Interviewer: The target is Activator of Hsp90 ATPase homologue 1/2-like C-terminal domain-containing protein.

Target sequence: MIAEIRKLTDGYIVKFERQFPYTAEEVWSVLTENSKLKKWMPNLQIESLKTAGIIKFDMMGGSFINIDILECQLNSVLEFTWDKDRVRFEIHNEENGTLLLLKEYIHELTDHTPRDVAGWHICLNLFSFVLEGEEKEFSKDEWQQWFEIYKDKIHEVRG

Starting minibinder: SLKKKVKKEEKEILEIIKKNKDNEEFKKFVAKYLLFFKFFSKLLEFITKEKELKIILDFLKEIKKEAEEFLKKQ

In silico complex, binder last:
Amino acid sequence: MIAEIRKLTDGYIVKFERQFPYTAEEVWSVLTENSKLKKWMPNLQIESLKTAGIIKFDMMGGSFINIDILECQLNSVLEFTWDKDRVRFEIHNEENGTLLLLKEYIHELTDHTPRDVAGWHICLNLFSFVLEGEEKEFSKDEWQQWFEIYKDKIHEVRG
Amino acid sequence: SLKKKVKKEEKEILEIIKKNKDNEEFKKFVAKYLLFFKFFSKLLEFITKEKELKIILDFLKEIKKEAEEFLKKQ
């Protein structure tokens, strides 16, 4: 599913929607258990899973930074800082499974923004493979294709 | 070769990060550019197509440029 990108009063929102035939608990486990998280976001490691908790970002070579968890509600919400921006995951129960939302709230569009959005797109594809119990690798060609698509979408939103 | 240029840029970025390990604002700024850096580094061993190597090289040069510009402004 391609992301929806909208201009807000003082920034932008990028919203991904993914539907899964799995429970909220199963989706939450892929989002928050470090052994599963590393398969779709290898730089992240949750240190303290709670509101005002910490996610570590691996800078490589043993160096980390702290990412602040802004909101954590079991099986429902994980929101954290992303430089000047923020990333929010929401899990919603549905009749035949769950709906996962990924919302990125962006203050300013930059030349890096299309790469960032394409990265989240591919992350969510890997997320679904982890739910299915599959181990598929990050595809550089697929990321480049989505980068070109999101570059055009962001250009249109900017005006 | 393009593969050697890619590895050189990768090494230079990591050295910049290492030299600035105590600079938390810099690390927070550059972290978003490092999204999937581990995946790209692992894949480099198997990439032989010139077009793919050039895409990676251009991305790494962008990261290095942004990192250096951030440090100059501090």
């Amino acid at each position: 599913m391609i992301a929806e990108i909208r201009k807000l009063t003082d920034g932008y929102i990028v919203k991904f929607e993914r539907q899964f035939p799995y429970t909220a608990e199963e989706v939450w486990s892929v989002l928050t258990e470090n052994s599963k998280l590393k398969k779709w976001m290898p730089n992240l490691q949750i240190e303290s899973l709670k509101t005002a908790g910490i996610i570590k970002f691996d800078m490589m070579g043993g160096s980390f930074i702290n990412i602040d968890i802004l909101e954590c509600q079991l099986n429902s919400v994980l929101e954290f800082t992303w430089d000047k921006d923020r990333v929010r995951f929401e899990i919603h129960n549905e009749e035949n499974g769950t709906l996962l939302l990924l919302k990125e709230y962006i203050h300013e569009l930059t030349d890096h923004t299309p790469r960032d959005v394409a990265g989240w797109h591919i992350c969510l594809n890997l997320f679904s493979f982890v739910l299915e119990g599959e181990e598929k690798e990050f595809s550089k060609d697929e990321w480049q294709q989505w980068f070109e698509i999101y570059k055009d979408k962001i250009h249109e939103v900017r005006g | 070769s393009l593969k050697k240029k890619v590895k050189k840029e990768e090494k230079e970025i990591l050295e910049i990060i290492k030299k600035n390990k105590d600079n938390e604002e810099f690390k927070k700024f550059v972290a978003k550019y490092l999204l999937f850096f581990k995946f790209f580094s692992k894949l480099l061993e198997f990439i032989t197509k010139e077009k793919e190597l050039k895409i990676i090289l251009d991305f790494l040069k962008e990261i290095k440029k942004e990192a250096e510009e951030f440090l100059k402004k501090q």

All structures and changes in binding here are predicted, not measured.

What does the binder swap F59D do to binding?

Designer: Predicted binding is about unchanged, so the baseline stays. In helix 3, F59 lies against target R115 and W143. Aspartate gives up the tryptophan but forms a salt bridge with R115, which may offset the lost packing.

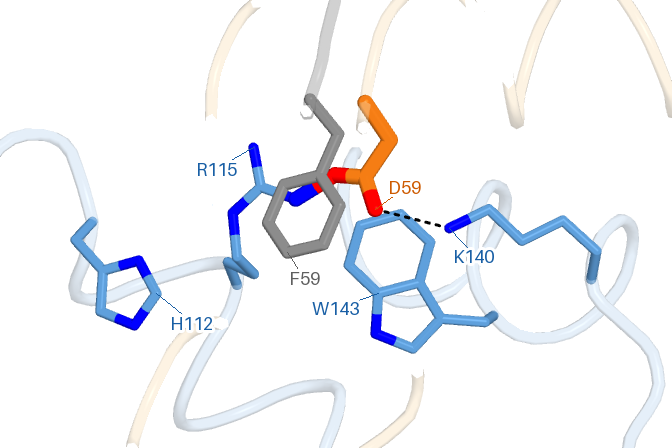
F59D near target H112, R115, K140 and W143, with the old side chain gray, the new one orange and target residues blue. Only one of the repeated predictions is pictured each time, with dashes for its possible hydrogen bonds; the discussion ignores those that don't recur across predictions.

Interviewer: Does the K28R mutant outperform the baseline?

Designer: Yes, it is predicted to, and it becomes the baseline. K28, in helix 2, only grazes target I65 and D83. Arginine hydrogen-bonds to the backbone of target N66, plausibly through its longer reach and extra donors. Binder K38 also gains contact with target N43.

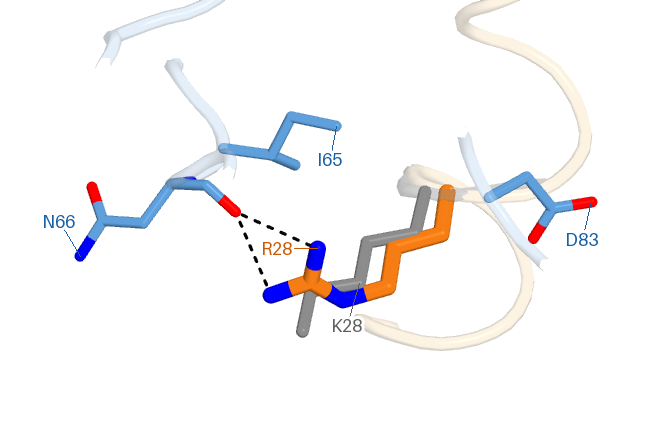
K28R beside target I65, N66 and D83.

Interviewer: Is Y33L worth synthesizing for tighter binding?

Designer: Probably not; computed binding looks unchanged, and Y33 stays. Either side chain rests against target H112 from helix 2, suggesting that the ring is dispensable. Elsewhere, binder V30 meets target M59, while binder R28 loses its hydrogen bond.

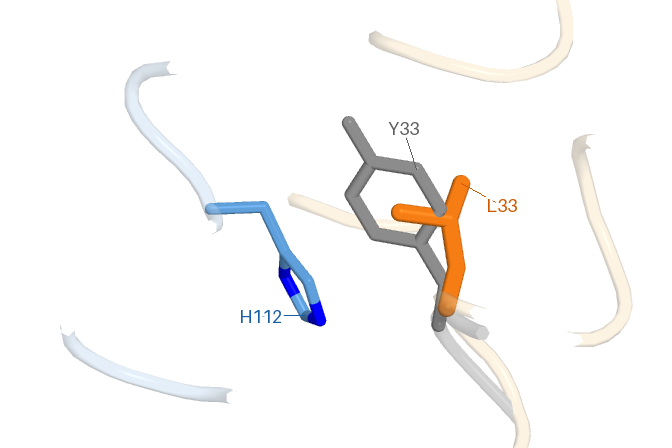
Y33L beside target H112.

Interviewer: How does L34Q affect the bound state?

Designer: It is predicted to destabilise it greatly, so L34 stays. This helix 2 leucine sits against target F57 and M59. The mutant has no reliable modelled pose, but a polar amide is probably a poor partner for that greasy patch.

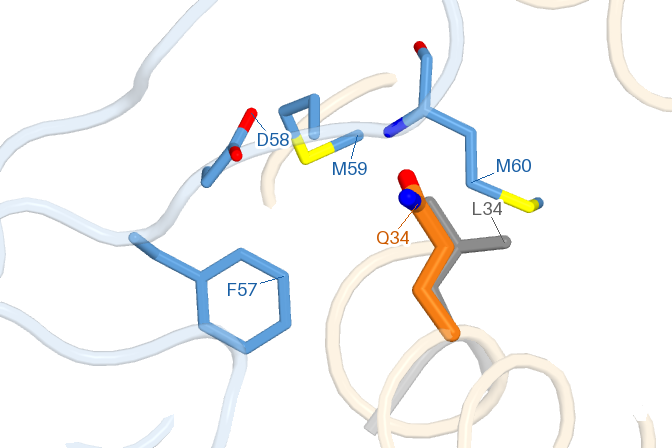
L34Q with target F57, D58, M59 and M60.

Interviewer: Is R28A+F39E worse at binding than the baseline?

Designer: Yes, far worse in the prediction, and neither swap is kept. In helix 2, R28 bonds to target N66, while F39 nestles among target W40, P42, L126 and F138. The mutant cannot be placed with confidence. Burying a charge could be costly, as could losing the arginine, and this pair doesn't separate the two.

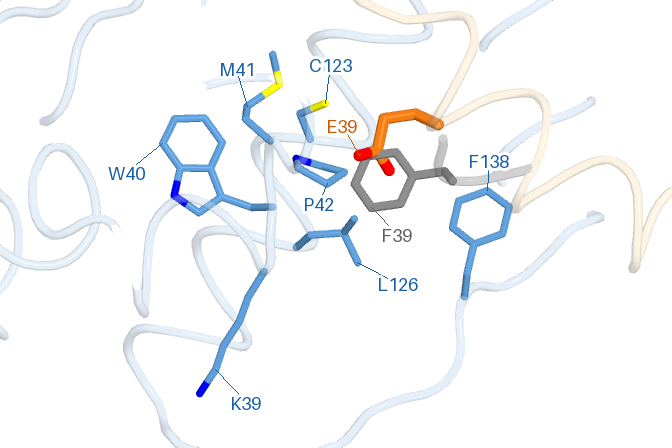
F39E amid target residues including W40, P42, L126 and F138.

Interviewer: What consequence does R28Y have?

Designer: Predicted binding becomes much weaker, so arginine stays. Tyrosine keeps the bond to the target's N66 backbone and adds contact with its I65. Farther away, some packing is gained, but binder F40 loses target K140 and binder F59 loses target W143. The ring may shift how the binder sits, though the contacts don't clearly explain so large a drop.

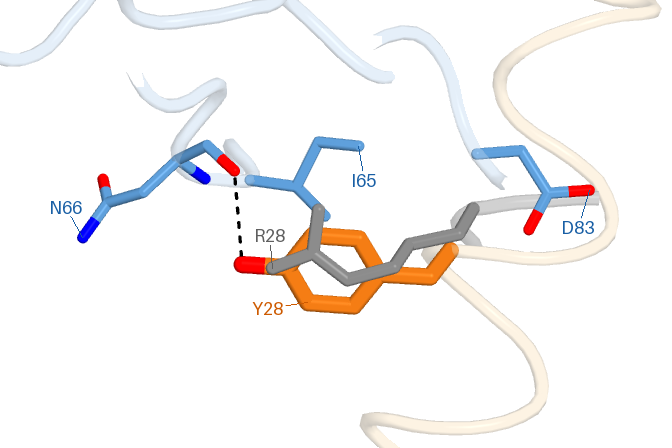
R28Y with target I65, N66 and D83.

Interviewer: Does F39H outperform the baseline?

Designer: Yes, it binds better in the prediction and joins K28R in the baseline. Histidine loses target L126 but still lies against W40, P42 and F138, and it hydrogen-bonds to the W40 backbone. Binder L35 also gains target F57, and binder F36 gains target D116 and W120. The site seems to suit a ring that can both pack and satisfy a polar backbone group.

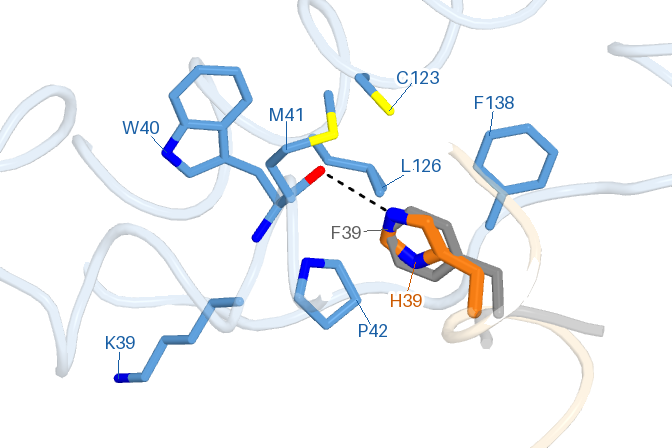
F39H amid target residues including W40, P42, L126 and F138.

Interviewer: Is L35F worth making if I want tighter binding?

Designer: No, it is expected to bind worse, so leucine stays. From helix 2, L35 fits among target M41, F57, W82 and W120. Phenylalanine keeps these and reaches target G119, but binder F36 loses target W120, and binder K38 trades a hydrogen bond with target N43 for one with P42. The larger ring may displace its neighbours.

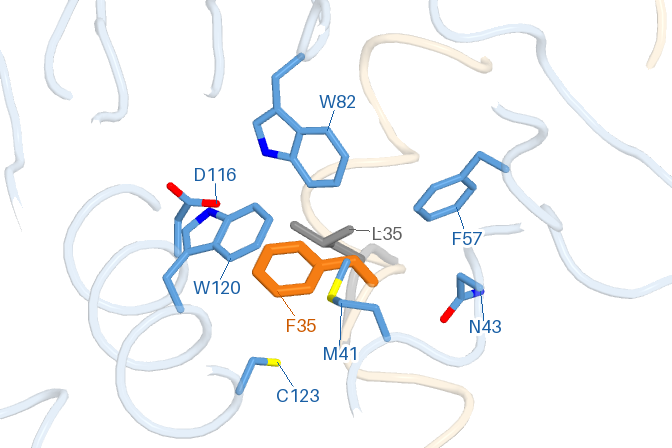
L35F amid target residues including M41, F57, W82 and W120.

Interviewer: How would you characterise the impact of A31L on the bound state?

Designer: The modelled complex is strongly destabilised, and alanine stays. A31, in helix 2, touches target F57. Leucine also reaches target I67 and W82, but among other shifts, binder L35 loses F57 and binder K38 loses its backbone bond to target N43. I infer that a small residue lets this helix settle closely.

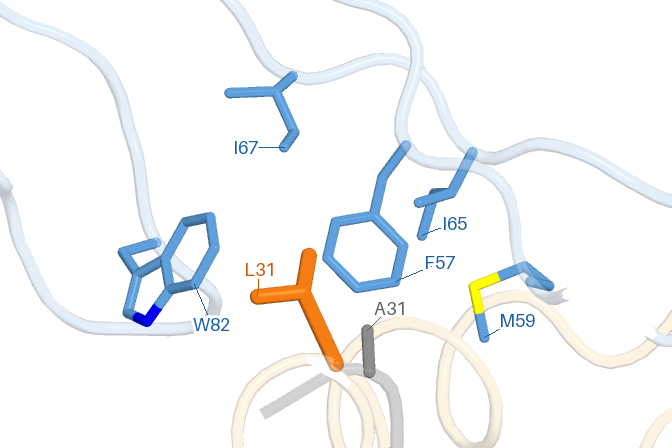
A31L with target F57, M59, I65, I67 and W82.

Interviewer: Is R28K worse at binding than the baseline?

Designer: Yes, it is predicted to be worse, so R28 remains. Lysine merely brushes target I65, N66 and D83, without the backbone hydrogen bond. A new salt bridge from binder K42 to target E137 apparently doesn't compensate. Arginine's advantage thus holds with H39 present too.

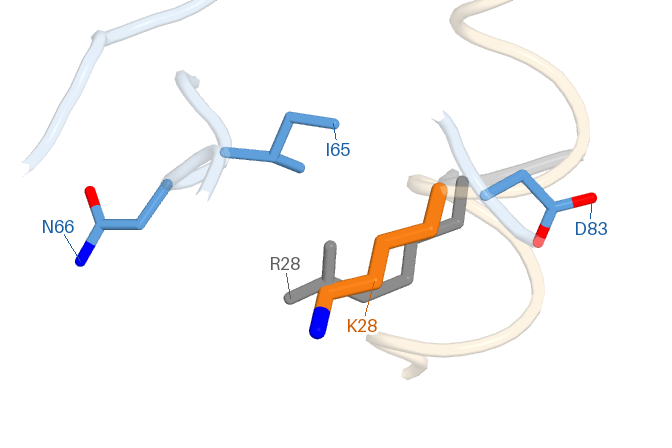
R28K near target I65, N66 and D83.

Interviewer: What does E66I do to binding?

Designer: Essentially nothing in the prediction, and the baseline stands. Neither side chain at this helix 3 position makes lasting contact with the target, which probably explains the indifference.

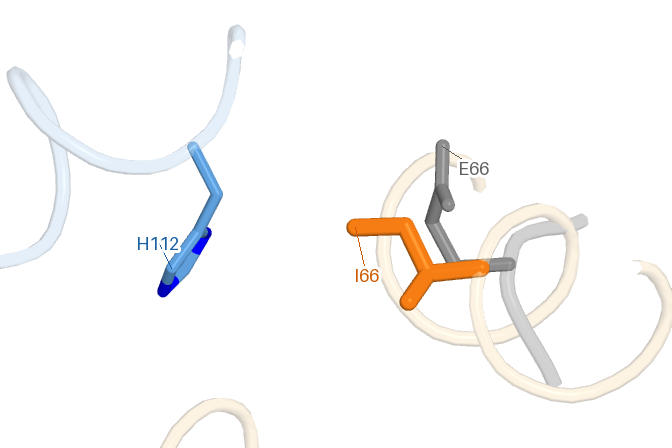
E66I shown with target H112.

Interviewer: Does K27D+E52A outperform the baseline?

Designer: No, it is predicted to underperform and is dropped. In helix 2, aspartate touches target M59 and I65 as lysine does. In helix 3, alanine removes a like charge near target D141, but also the packing against target K140. Binder R28 loses its hydrogen bond, and binder I55 loses target W143. Either swap could be responsible.

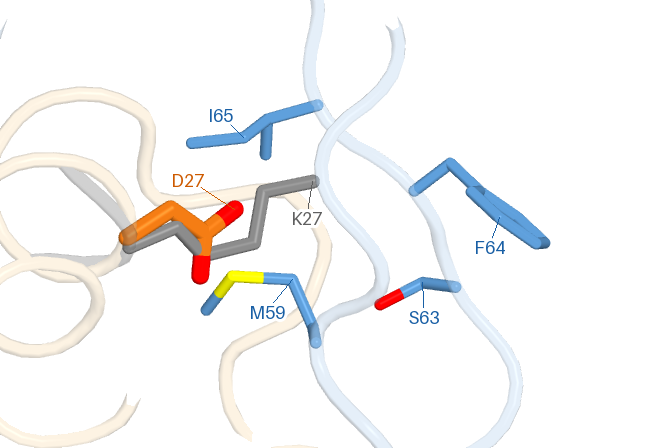
K27D with target M59, S63, F64 and I65.

Interviewer: Would L35I be worth synthesizing for a tighter binder?

Designer: Probably not; predicted binding is about the same, and leucine stays. Isoleucine keeps the contacts with target M41, F57, W82 and W120, so this pocket appears to tolerate different branching at the same size.

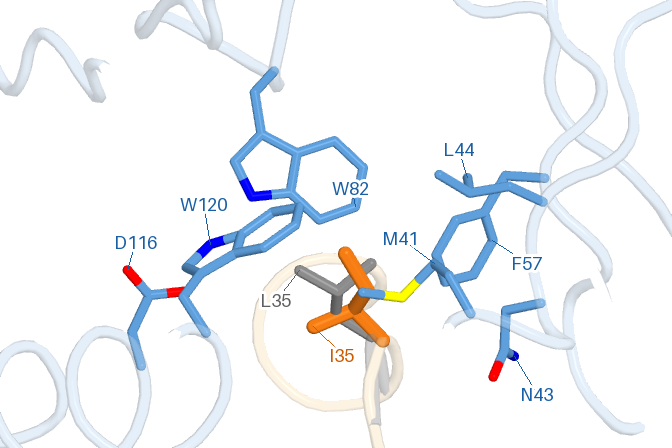
L35I amid target residues including M41, F57, W82 and W120.

Interviewer: What is the impact of F29H+L43E on the bound state?

Designer: It is greatly stabilised in the prediction, and both swaps enter the baseline. F29, in helix 2, skims target D83, while histidine has no steady partner. In the loop, L43 rests against target E137, and glutamate puts a like charge there, normally a drawback.

Those contacts don't explain the gain. The binder may settle differently: its K38 gains packing with target D58, its K42 with target E137, and its H39 backbone bonds to target K140. Binder E52 also escapes the like charge of target D141, although R28 loses its bond to target N66. Neither swap can be credited alone.

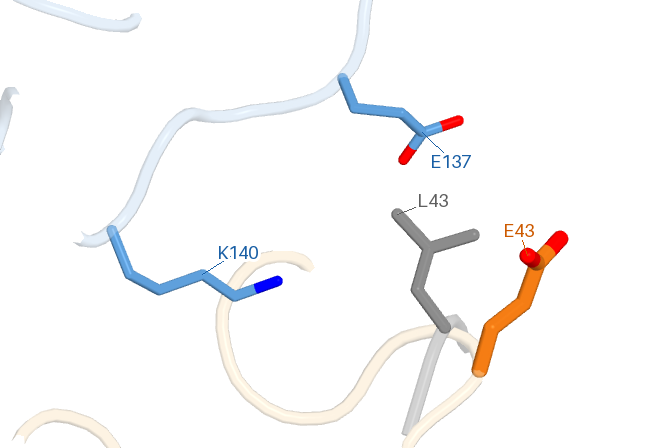
L43E beside target E137 and K140.

Interviewer: Is I17V+K38Y worse at binding than that baseline?

Designer: No, they are predicted to be comparable, and the baseline stays. In helix 1, valine lies against target M59, which isoleucine only grazes. In helix 2, tyrosine keeps target P42 and M60 but loses the salt bridge to D58 and the backbone bond to N43. Gains and losses may cancel.

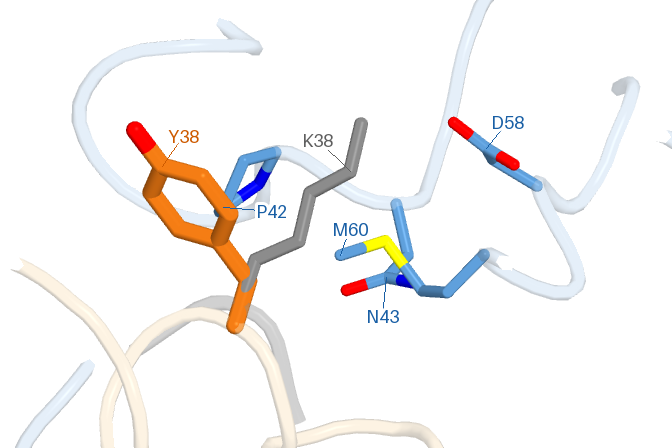
K38Y with target P42, N43, D58 and M60.

Interviewer: What consequence does L35A+E52D have?

Designer: Computed binding becomes weaker, so neither is kept. Alanine retains target W82 but no longer reaches M41, F57 or W120. The shorter acid at 52 loses the salt bridge to target K140. An underfilled pocket and a broken charge pair could both contribute.

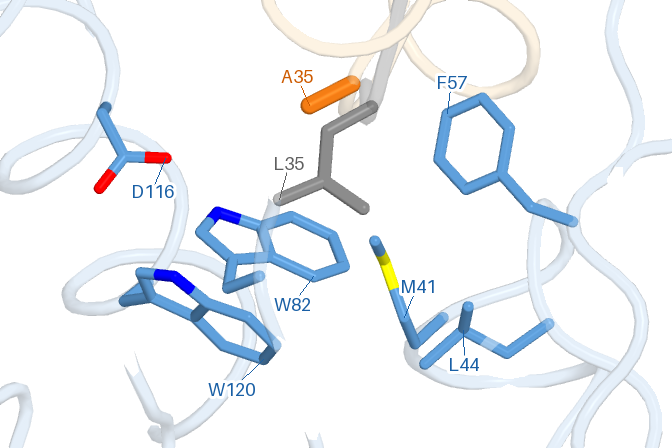
L35A amid target residues including M41, F57, W82 and W120.

Interviewer: Which design is best overall?

Designer: K28R+F29H+F39H+L43E, which is predicted to bind far better than the start, with a confidently modelled interface.

Its sequence: SLKKKVKKEEKEILEIIKKNKDNEEFKRHVAKYLLFFKHFSKELEFITKEKELKIILDFLKEIKKEAEEFLKKQ

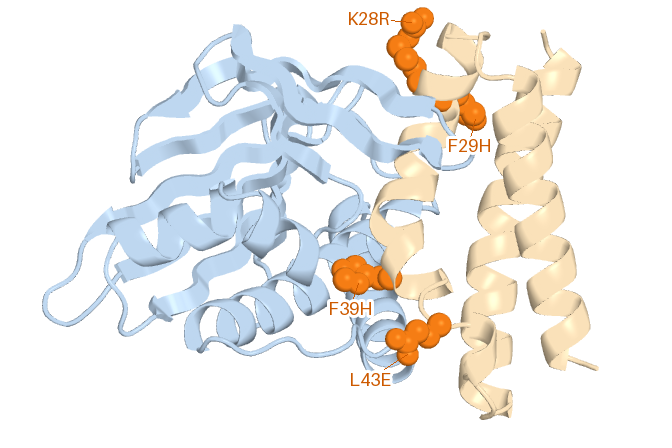
The whole final complex, with the target pale blue, the binder pale orange and side chains that differ from the start as orange spheres.

Interviewer: So what does this target want from a binder?

Designer: The predictions favor a hydrophobic face on helix 2: a small A31 against target F57, L34 against target F57 and M59, and leucine or isoleucine at 35 in the pocket by target W82 and W120. Binder F36, F37 and F40 extend that face, though no swap tests them.

Around it, they favor arginine at 28, although its hydrogen bond comes and goes, histidine at 39 to pack and bond with target W40, and H29 together with E43. In the modelled helix 3, D58 and E62 pair with target R115, E52 with target K140, and K51 with target D141. Binder positions 33, 59 and 66 tolerate the swaps tried.

The predictions argue against tyrosine or lysine at 28, added bulk at 31 or 35, and a polar residue at 34. An acid at 39 or 27, alanine at 35 and a shorter side chain at 52 are also suspect, though each appears only in a paired swap.